# A nanobody against a TauD/TfdA family dioxygenase

The starting design is a 126-residue nanobody (VHH) that rests its three CDR loops on helices, strands and loops of a TauD/TfdA family dioxygenase from Verminephrobacter aporrectodeae.

Target sequence, possibly one domain of the protein: MKMNLGNKIDIPVWQASEGISELRAAYRKHGLVMLRNIRSKLEFLNSLSEMGGVYHHPHAEASGLTHVQVVGSSSDHAHAADRNELGLTGMALTPHSDRSSMTLPPEFLAFWIESQSCIGGASTFVDGHRLIEEMSAHEPEAVQVLTRPKSVVFKSEEGLKESSVISLEGDEFLMRFRFDRMVYLSPDVAAVMPKFNALVRQLTMMINLTSGDGYLVNNHRWLHGRTHFAGARSAYRLLMKRPHLSPI

Starting nanobody: QVQLVESGGGLVQPGGSLRLSCVASGFTFSDDIFATMGWFRQAPGKEREGLSRIALNDGGSTSYSDSVKGRFTISRDNAKNTVYLQMNSLKPEDTAVYYCARDRFTIRTLEDVDYWGQGTQVTVSS

This is the structural model for those sequences.
Amino acid sequence: MKMNLGNKIDIPVWQASEGISELRAAYRKHGLVMLRNIRSKLEFLNSLSEMGGVYHHPHAEASGLTHVQVVGSSSDHAHAADRNELGLTGMALTPHSDRSSMTLPPEFLAFWIESQSCIGGASTFVDGHRLIEEMSAHEPEAVQVLTRPKSVVFKSEEGLKESSVISLEGDEFLMRFRFDRMVYLSPDVAAVMPKFNALVRQLTMMINLTSGDGYLVNNHRWLHGRTHFAGARSAYRLLMKRPHLSPI
Amino acid sequence: QVQLVESGGGLVQPGGSLRLSCVASGFTFSDDIFATMGWFRQAPGKEREGLSRIALNDGGSTSYSDSVKGRFTISRDNAKNTVYLQMNSLKPEDTAVYYCARDRFTIRTLEDVDYWGQGTQVTVSS
Repeated sequence: MKMNLGNKIDIPVWQASEGISELRAAYRKHGLVMLRNIRSKLEFLNSLSEMGGVYHHPHAEASGLTHVQVVGSSSDHAHAADRNELGLTGMALTPHSDRSSMTLPPEFLAFWIESQSCIGGASTFVDGHRLIEEMSAHEPEAVQVLTRPKSVVFKSEEGLKESSVISLEGDEFLMRFRFDRMVYLSPDVAAVMPKFNALVRQLTMMINLTSGDGYLVNNHRWLHGRTHFAGARSAYRLLMKRPHLSPI
Repeated sequence: QVQLVESGGGLVQPGGSLRLSCVASGFTFSDDIFATMGWFRQAPGKEREGLSRIALNDGGSTSYSDSVKGRFTISRDNAKNTVYLQMNSLKPEDTAVYYCARDRFTIRTLEDVDYWGQGTQVTVSS
């Protein structure tokens, strides 16, 4: 399946019947691969865990999988029974990166929809390489601000990380981003957020997924999220760290 | 528009040395801290392989493939917008066309390269 993403970036598709070599080849193109026809939780885990070592999350199962199940609080919805409360069963997730408070966030994020009966809920993606290219062309001073060391504090229950939105860990591009109360911005970073967020919205692509489908995304490169949805969804997420790759 | 122009190739005896240069235009090394420059080569009948890379940020980290580590050195001169490959202890298996490459973020594989030079021939023969 081809996705029309503005500048004609074609996102590769990988079928569960293909092998790991095909998945790696697809991933190398853009760091984003659509997954199709994964029939079970075990098939998801076994196929995707070959990409890298499991990156443990405190809320994950022993296998490394995190069950992402959206259930509206039926007691809360029943007590507040009106249209506004019913519309909150699947709140949107704005574009972000996972585990931004960690010394090194996981590179690989795999997501798989086990089952859903919902309307909406498109997955969203922003290419961090494209974002910086556009900012460098039009807002070069903002890029300098976004790369300044220790200009942002990313917080979580496990600790905090002083860093920047864009960093170079050695020669490796790394984006850390969330726009909520778990992040503290220096004044100059805060001043560029309106333009940064406008560009994030402009470059957001939306991809609809159905039961049995998912994605594998480079969490160092892409921001990701989800549009609002109504209904039920059961999905799994797997975070992984890069194995040592061949030099050059 | 980005252009990469290699020079410094030629014929050399085994054990000899050669220094390749790659002059970049269309961008400035000191302004593109995300970019990585690299050297690749392609011998007849073989796939193009990565040899070395250098990041353009202030840290300027370098890396080398096992086949050339210890014999080849990558370096750059920001004032001249040029990356170099110093090749020492050359062997007949180093015979290839050598390519300068750029990727705006990281060169890990051939598919990461967004610009290639036209190449310069290196021949190691007695």

Numbering is sequential along each chain and follows no antibody scheme. The binder's Phe34 and Phe105 lie on a largely nonpolar surface around target Phe173, while its Arg53, Arg104 and Arg108 pair with target glutamates. All structures and binding effects here are computed estimates that only experiments could confirm. Each candidate carries one mutation and is compared with the current lead, initially the starting design.

## CDR3 and neighboring CDR1

Does Phe105Ser, which removes a CDR3 ring lying against target His129 and Phe173, impair binding? Yes, predicted binding is severely impaired. The candidate cannot be placed reliably on the target, so its contacts are unknown. A small, polar serine probably cannot cover the surface that the ring buries.

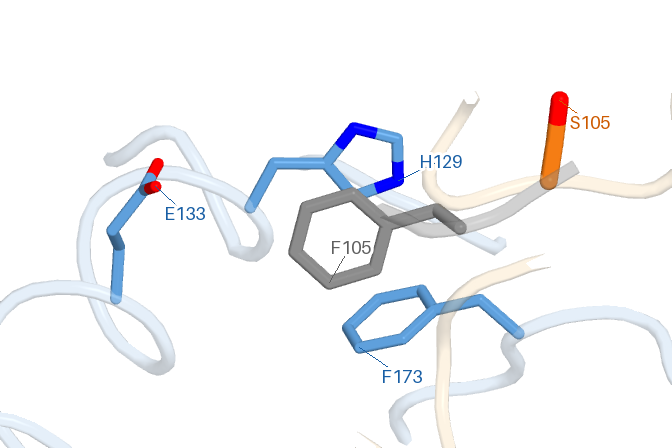
Phe105Ser, with the old side chain in gray, the new one in orange, and target His129, Glu133 and Phe173 in blue. Dashes in these pictures mark polar contacts in a single prediction; the description keeps to bonds found in a majority of the models.

How would Thr36Ile, at a CDR1 position with no consistent target contact, change the interaction? It likely wouldn't change it, and the lead keeps threonine. Isoleucine only grazes target Asp171. Binder Ile33 gains contact with target Thr147, and binder Phe105 with target Ile132 and Glu133, but binder Arg104 loses its packing and salt bridge with Glu133. These shifts may cancel out.

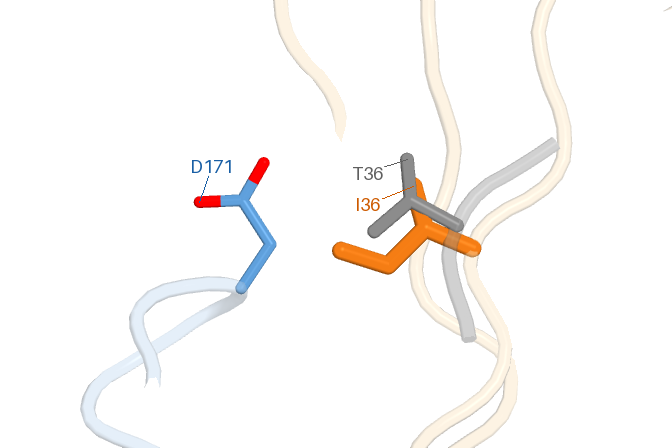
Thr36Ile beside target Asp171.

Would Phe105Met, replacing the ring against target His129 and Phe173 with a flexible nonpolar chain, make the binder better? Probably not; it looks far worse, and no dependable bound arrangement emerges. Since methionine and serine both fare badly, hydrophobicity alone seems insufficient, and the site may need the flat, rigid shape of a ring.

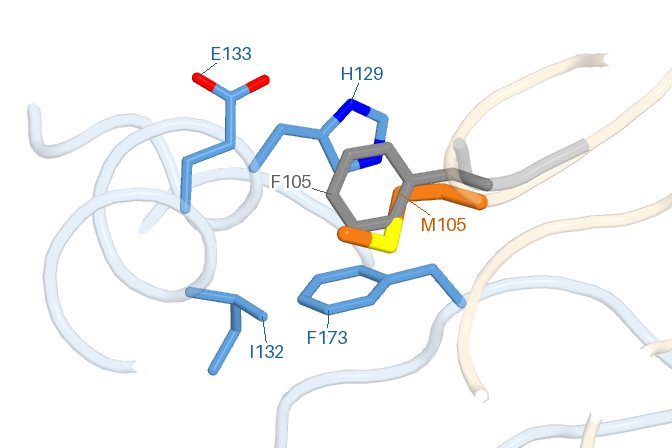
Phe105Met with target His129, Ile132, Glu133 and Phe173.

Binder Arg108 forms a salt bridge with target Glu172 while lying near the positive target Arg242. Does Arg108Ser impair binding? Yes, binding is predicted to weaken, and the nanobody's placement becomes uncertain. Losing the salt bridge seems to cost more than is gained by easing repulsion from Arg242.

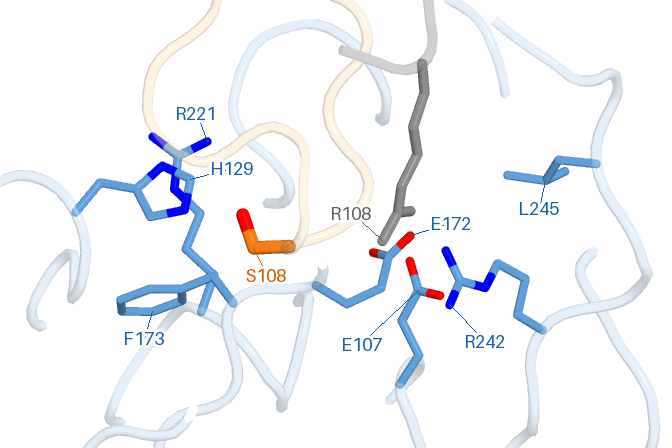
Arg108Ser laid onto the lead's pose, with target residues including Glu107, Glu172 and Arg242.

How would Thr106Ser, trimming a CDR3 residue that just brushes target Glu172, change the interaction? Little change is expected, and it is not carried forward. Serine brushes the same glutamate, and binder Phe105 gains contact with target Glu133. The hydroxyl survives the swap, and threonine's methyl group appears to add little in this design.

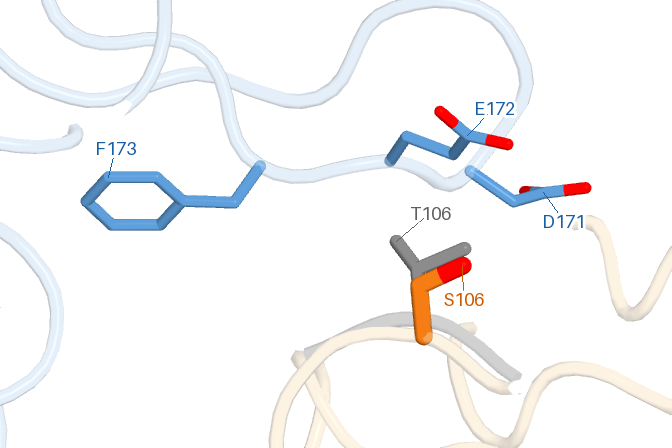
Thr106Ser near target Asp171, Glu172 and Phe173.

Would Arg104Glu, reversing the charge of a CDR3 residue that leans on target Glu133 and forms a salt bridge with it, make the binder better? Probably not; it looks worse. The modelled complex is too uncertain to read, but a glutamate facing Glu133 would presumably turn attraction into repulsion.

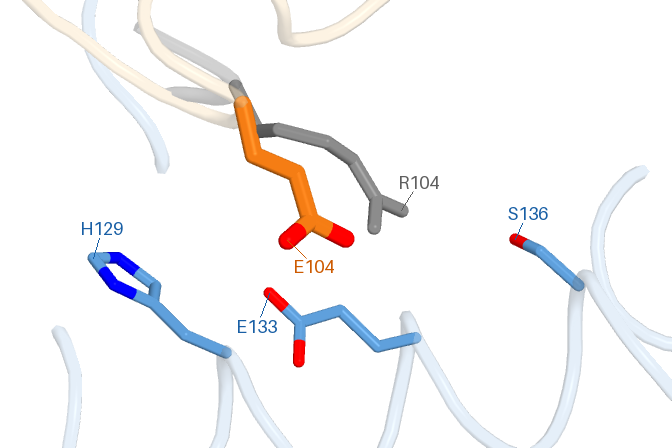
Arg104Glu laid onto the lead's pose, with target His129, Glu133 and Ser136.

Does Arg108Gln, putting a neutral amide where arginine pairs with target Glu172 near Arg242, impair binding? Yes, the predicted loss is large, and again there is no reliable placement. Glutamine is longer than serine and can form hydrogen bonds, yet it too fails to stand in for arginine. That points to positive charge, perhaps together with reach, as the missing property.

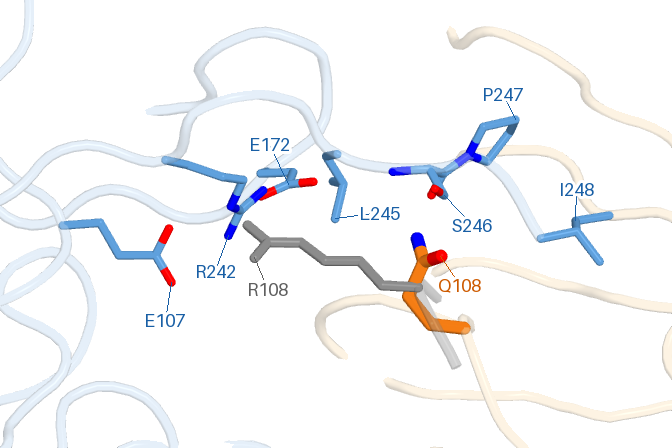
Arg108Gln among target residues including Glu107, Glu172 and Arg242.

## CDR2 and CDR3 at the target's acidic residues

In CDR2, Arg53 forms a salt bridge with target Glu172 and rests against target Ile248. How would Arg53Lys change the interaction? It is predicted to strengthen it, and this candidate becomes the current lead.

Lysine keeps the Ile248 contact, lies against target Asp171, moves the salt bridge there, and donates a hydrogen bond to the backbone of target Pro247. Elsewhere, binder Ser61 meets target Gly170, binder Phe105 meets target Glu133, and binder Thr106 hydrogen-bonds to Asp171. The compact amine may fit better between Asp171 and the end of the target chain, leaving Glu172 to binder Arg108.

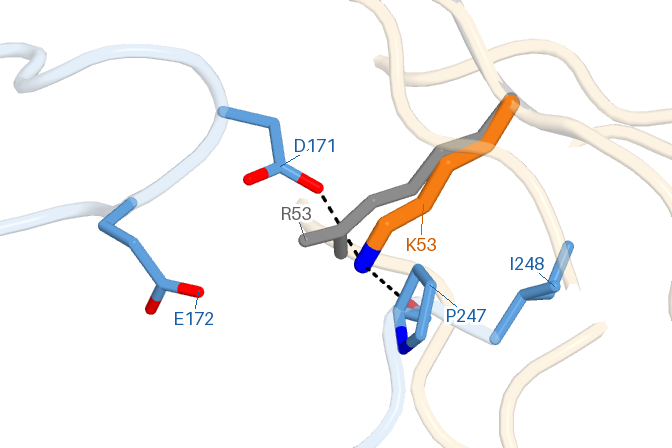
Arg53Lys with target Asp171, Glu172, Pro247 and Ile248.

In this lead, binder Arg108 pairs with target Glu107 as well as Glu172, still close to Arg242. Would Arg108Asp make the binder better? Probably not; it looks far worse. The salt bridges vanish, and aspartate sets a negative charge near Glu172. Together with the serine and glutamine results, this suggests that the target's acids matter more here than its Arg242.

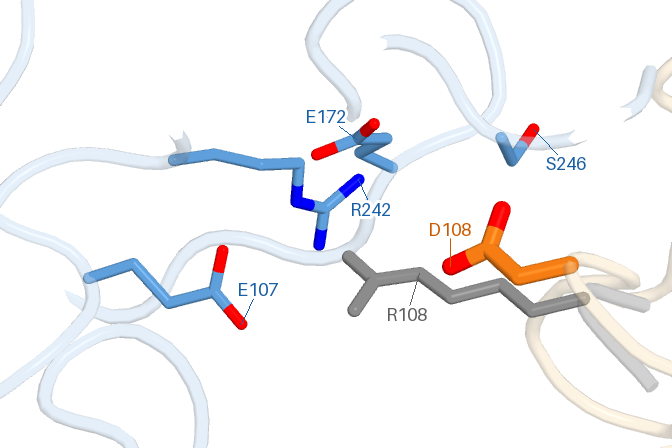
Arg108Asp with target Glu107, Glu172, Arg242 and Ser246.

Does Arg104Lys, shortening the binder side chain that touches and pairs with target Glu133, impair binding? No, it improves predicted binding and joins Lys53 in the current lead. Lysine makes the same contacts with Glu133, while binder Thr106 settles against target Glu172 and binder Ile33 loses touch with target Leu168. Given the glutamate result, positive charge seems to suit this position, though the contacts do not clearly explain lysine's advantage.

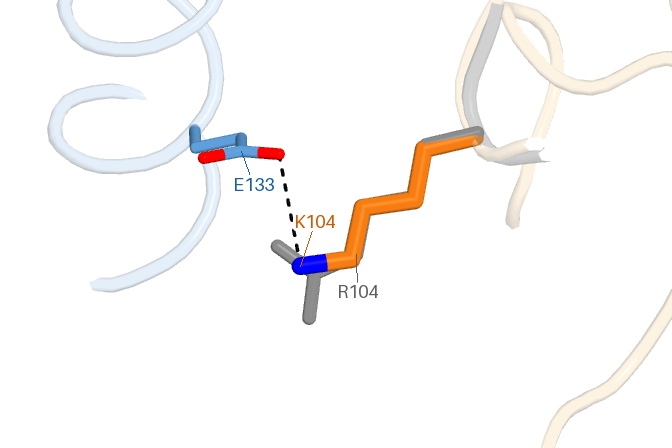
Arg104Lys beside target Glu133.

How would Asp103Ser, at a CDR3 position with no lasting target contact, change the interaction? It is expected to strengthen it, and the current lead now carries Ser103 with both lysines. Serine makes no lasting contact either, but binder Thr36 now rests on target Asp171 and binder Thr106 hydrogen-bonds to target Glu172. The effect looks indirect: removing a negative charge may ease the approach to an acidic surface or let CDR3 settle differently.

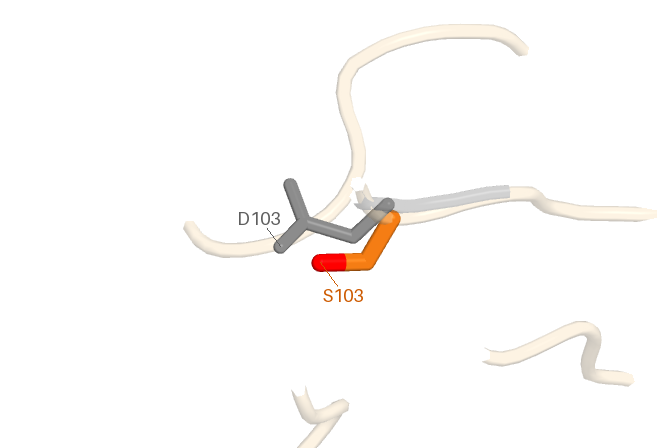
Asp103Ser, with no target residue close enough to be drawn.

Binder Lys53 now nestles among target Asp171, Pro247 and Ile248, keeping its salt bridge and backbone hydrogen bond. Would Lys53Val make the binder better? Probably not; it looks far worse. Valine retains only the Ile248 contact. Binder Thr36 loses its packing and Thr106 its hydrogen bond with Asp171, and binder Phe34 parts from target Phe173. A long, positive side chain here seems to support the surrounding interface in a way a short, nonpolar one cannot.

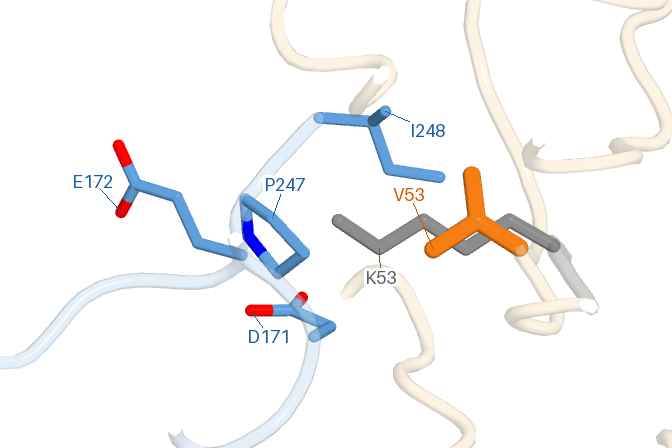
Lys53Val with target Asp171, Glu172, Pro247 and Ile248.

Does Lys53Arg, returning arginine to the place where lysine engages target Asp171, Pro247 and Ile248, impair binding? Yes, modelled binding is weaker, so lysine stays. Arginine reproduces those contacts and even adds a salt bridge with target Glu172, but binder Thr106 loses its hydrogen bond to that glutamate and binder Thr36 leaves Asp171. The bulkier group may disturb these neighbors, so an extra salt bridge need not be a net gain.

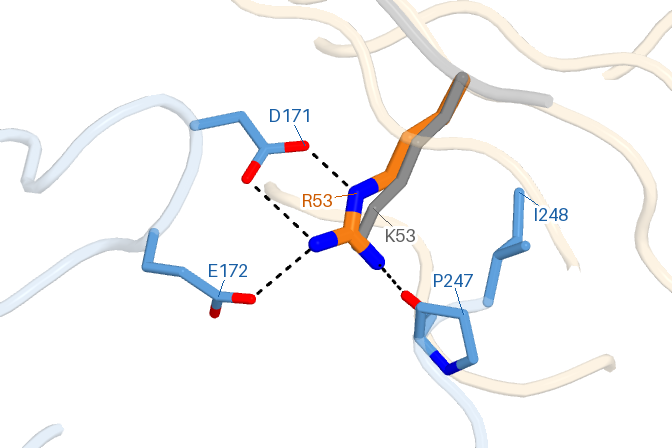
Lys53Arg with target Asp171, Glu172, Pro247 and Ile248.

## Along the target's Gly170 to Glu172 stretch

How would Ser61Thr, enlarging a CDR2 residue that lies against target Gly170, change the interaction? It likely wouldn't change it, and serine stays in the lead. Threonine meets the same glycine, and its extra methyl group appears to be tolerated without finding a new partner.

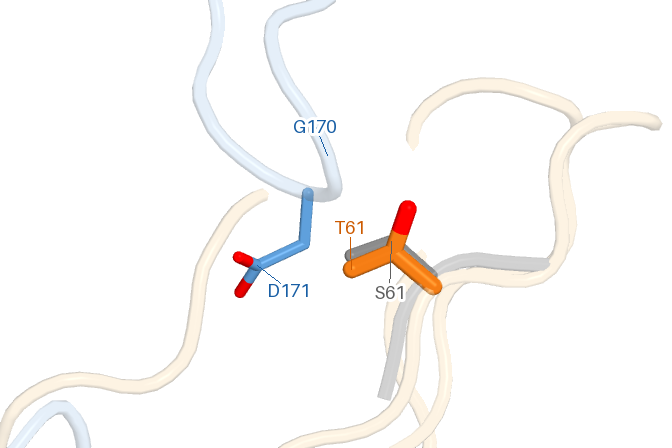
Ser61Thr near target Gly170 and Asp171.

Binder Thr106 sits against target Asp171 and Glu172 and hydrogen-bonds to both. Would Thr106Asp make the binder better? Probably not; it looks far worse. Aspartate still touches Glu172, but it replaces a hydrogen-bond donor with a charge that probably repels the acidic pair. Binder Asn57 and Ser61 gain hydrogen bonds to Asp171, apparently too little to compensate. Binder Thr36 and Lys53 lose their packing on that residue, and binder Phe34 slips off target Val143.

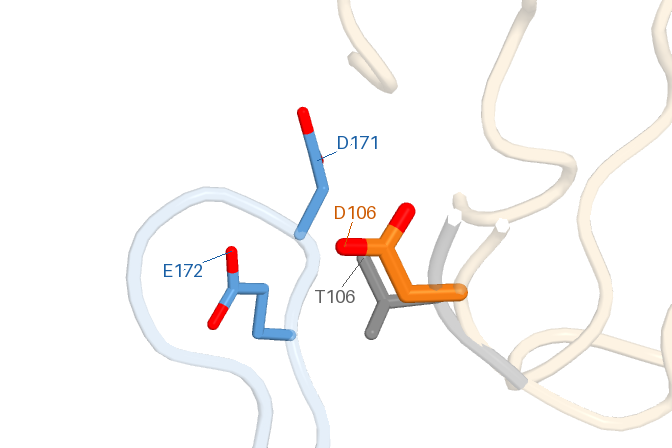
Thr106Asp beside target Asp171 and Glu172.

## CDR1 and the nonpolar patch

Does Phe34Leu, replacing the CDR1 ring seated among target Ile132, Val143, Thr147, Ile166, Leu168 and Phe173, impair binding? Yes, computed binding falls sharply. Leucine reaches only Ile166 and Leu168. Binder Lys53 gains a salt bridge with target Glu172, but binder Thr106 loses its hydrogen bond there and binder Thr36 leaves target Asp171. Although nonpolar, leucine probably lacks the breadth to span this patch.

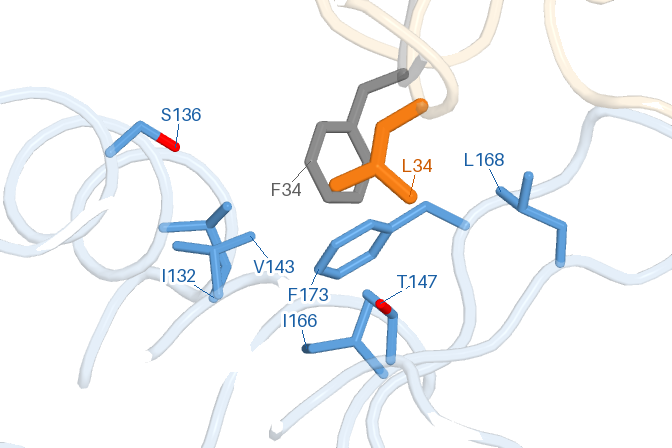
Phe34Leu among target residues including Ile132, Val143, Thr147, Ile166, Leu168 and Phe173.

## The interface as a whole

The best design of the series combines Arg53Lys, Asp103Ser and Arg104Lys. It is predicted to bind far better than the starting design, and its interface is modelled with confidence.

Its sequence: QVQLVESGGGLVQPGGSLRLSCVASGFTFSDDIFATMGWFRQAPGKEREGLSKIALNDGGSTSYSDSVKGRFTISRDNAKNTVYLQMNSLKPEDTAVYYCARSKFTIRTLEDVDYWGQGTQVTVSS

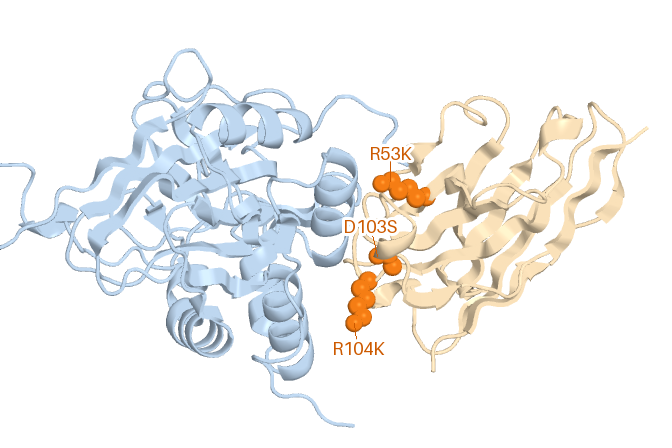
The whole final complex, with the target in pale blue, the binder in pale orange and the side chains that differ from the start as orange spheres.

The predictions favor a binder with aromatic packing flanked by positive charge. Phenylalanine at binder position 34 spans the target's nonpolar patch, and another at 105 covers target His129, Ile132, Glu133 and Phe173. Lysine is preferred at 53, for target Asp171 and the Pro247 backbone, and at 104, for target Glu133. Arginine at 108 serves target Glu107 and Glu172. A small hydroxyl side chain at 106 suits target Asp171 and Glu172, and serine is favored over aspartate at 103. Positions 36 and 61 tolerate the mutations tried without benefiting.

The predictions argue against giving up either ring, removing the positive charge at 53 or 108, or placing an acid at 104, 106 or 108. They also caution against treating arginine and lysine as interchangeable, since the shape that carries the charge appears to matter too.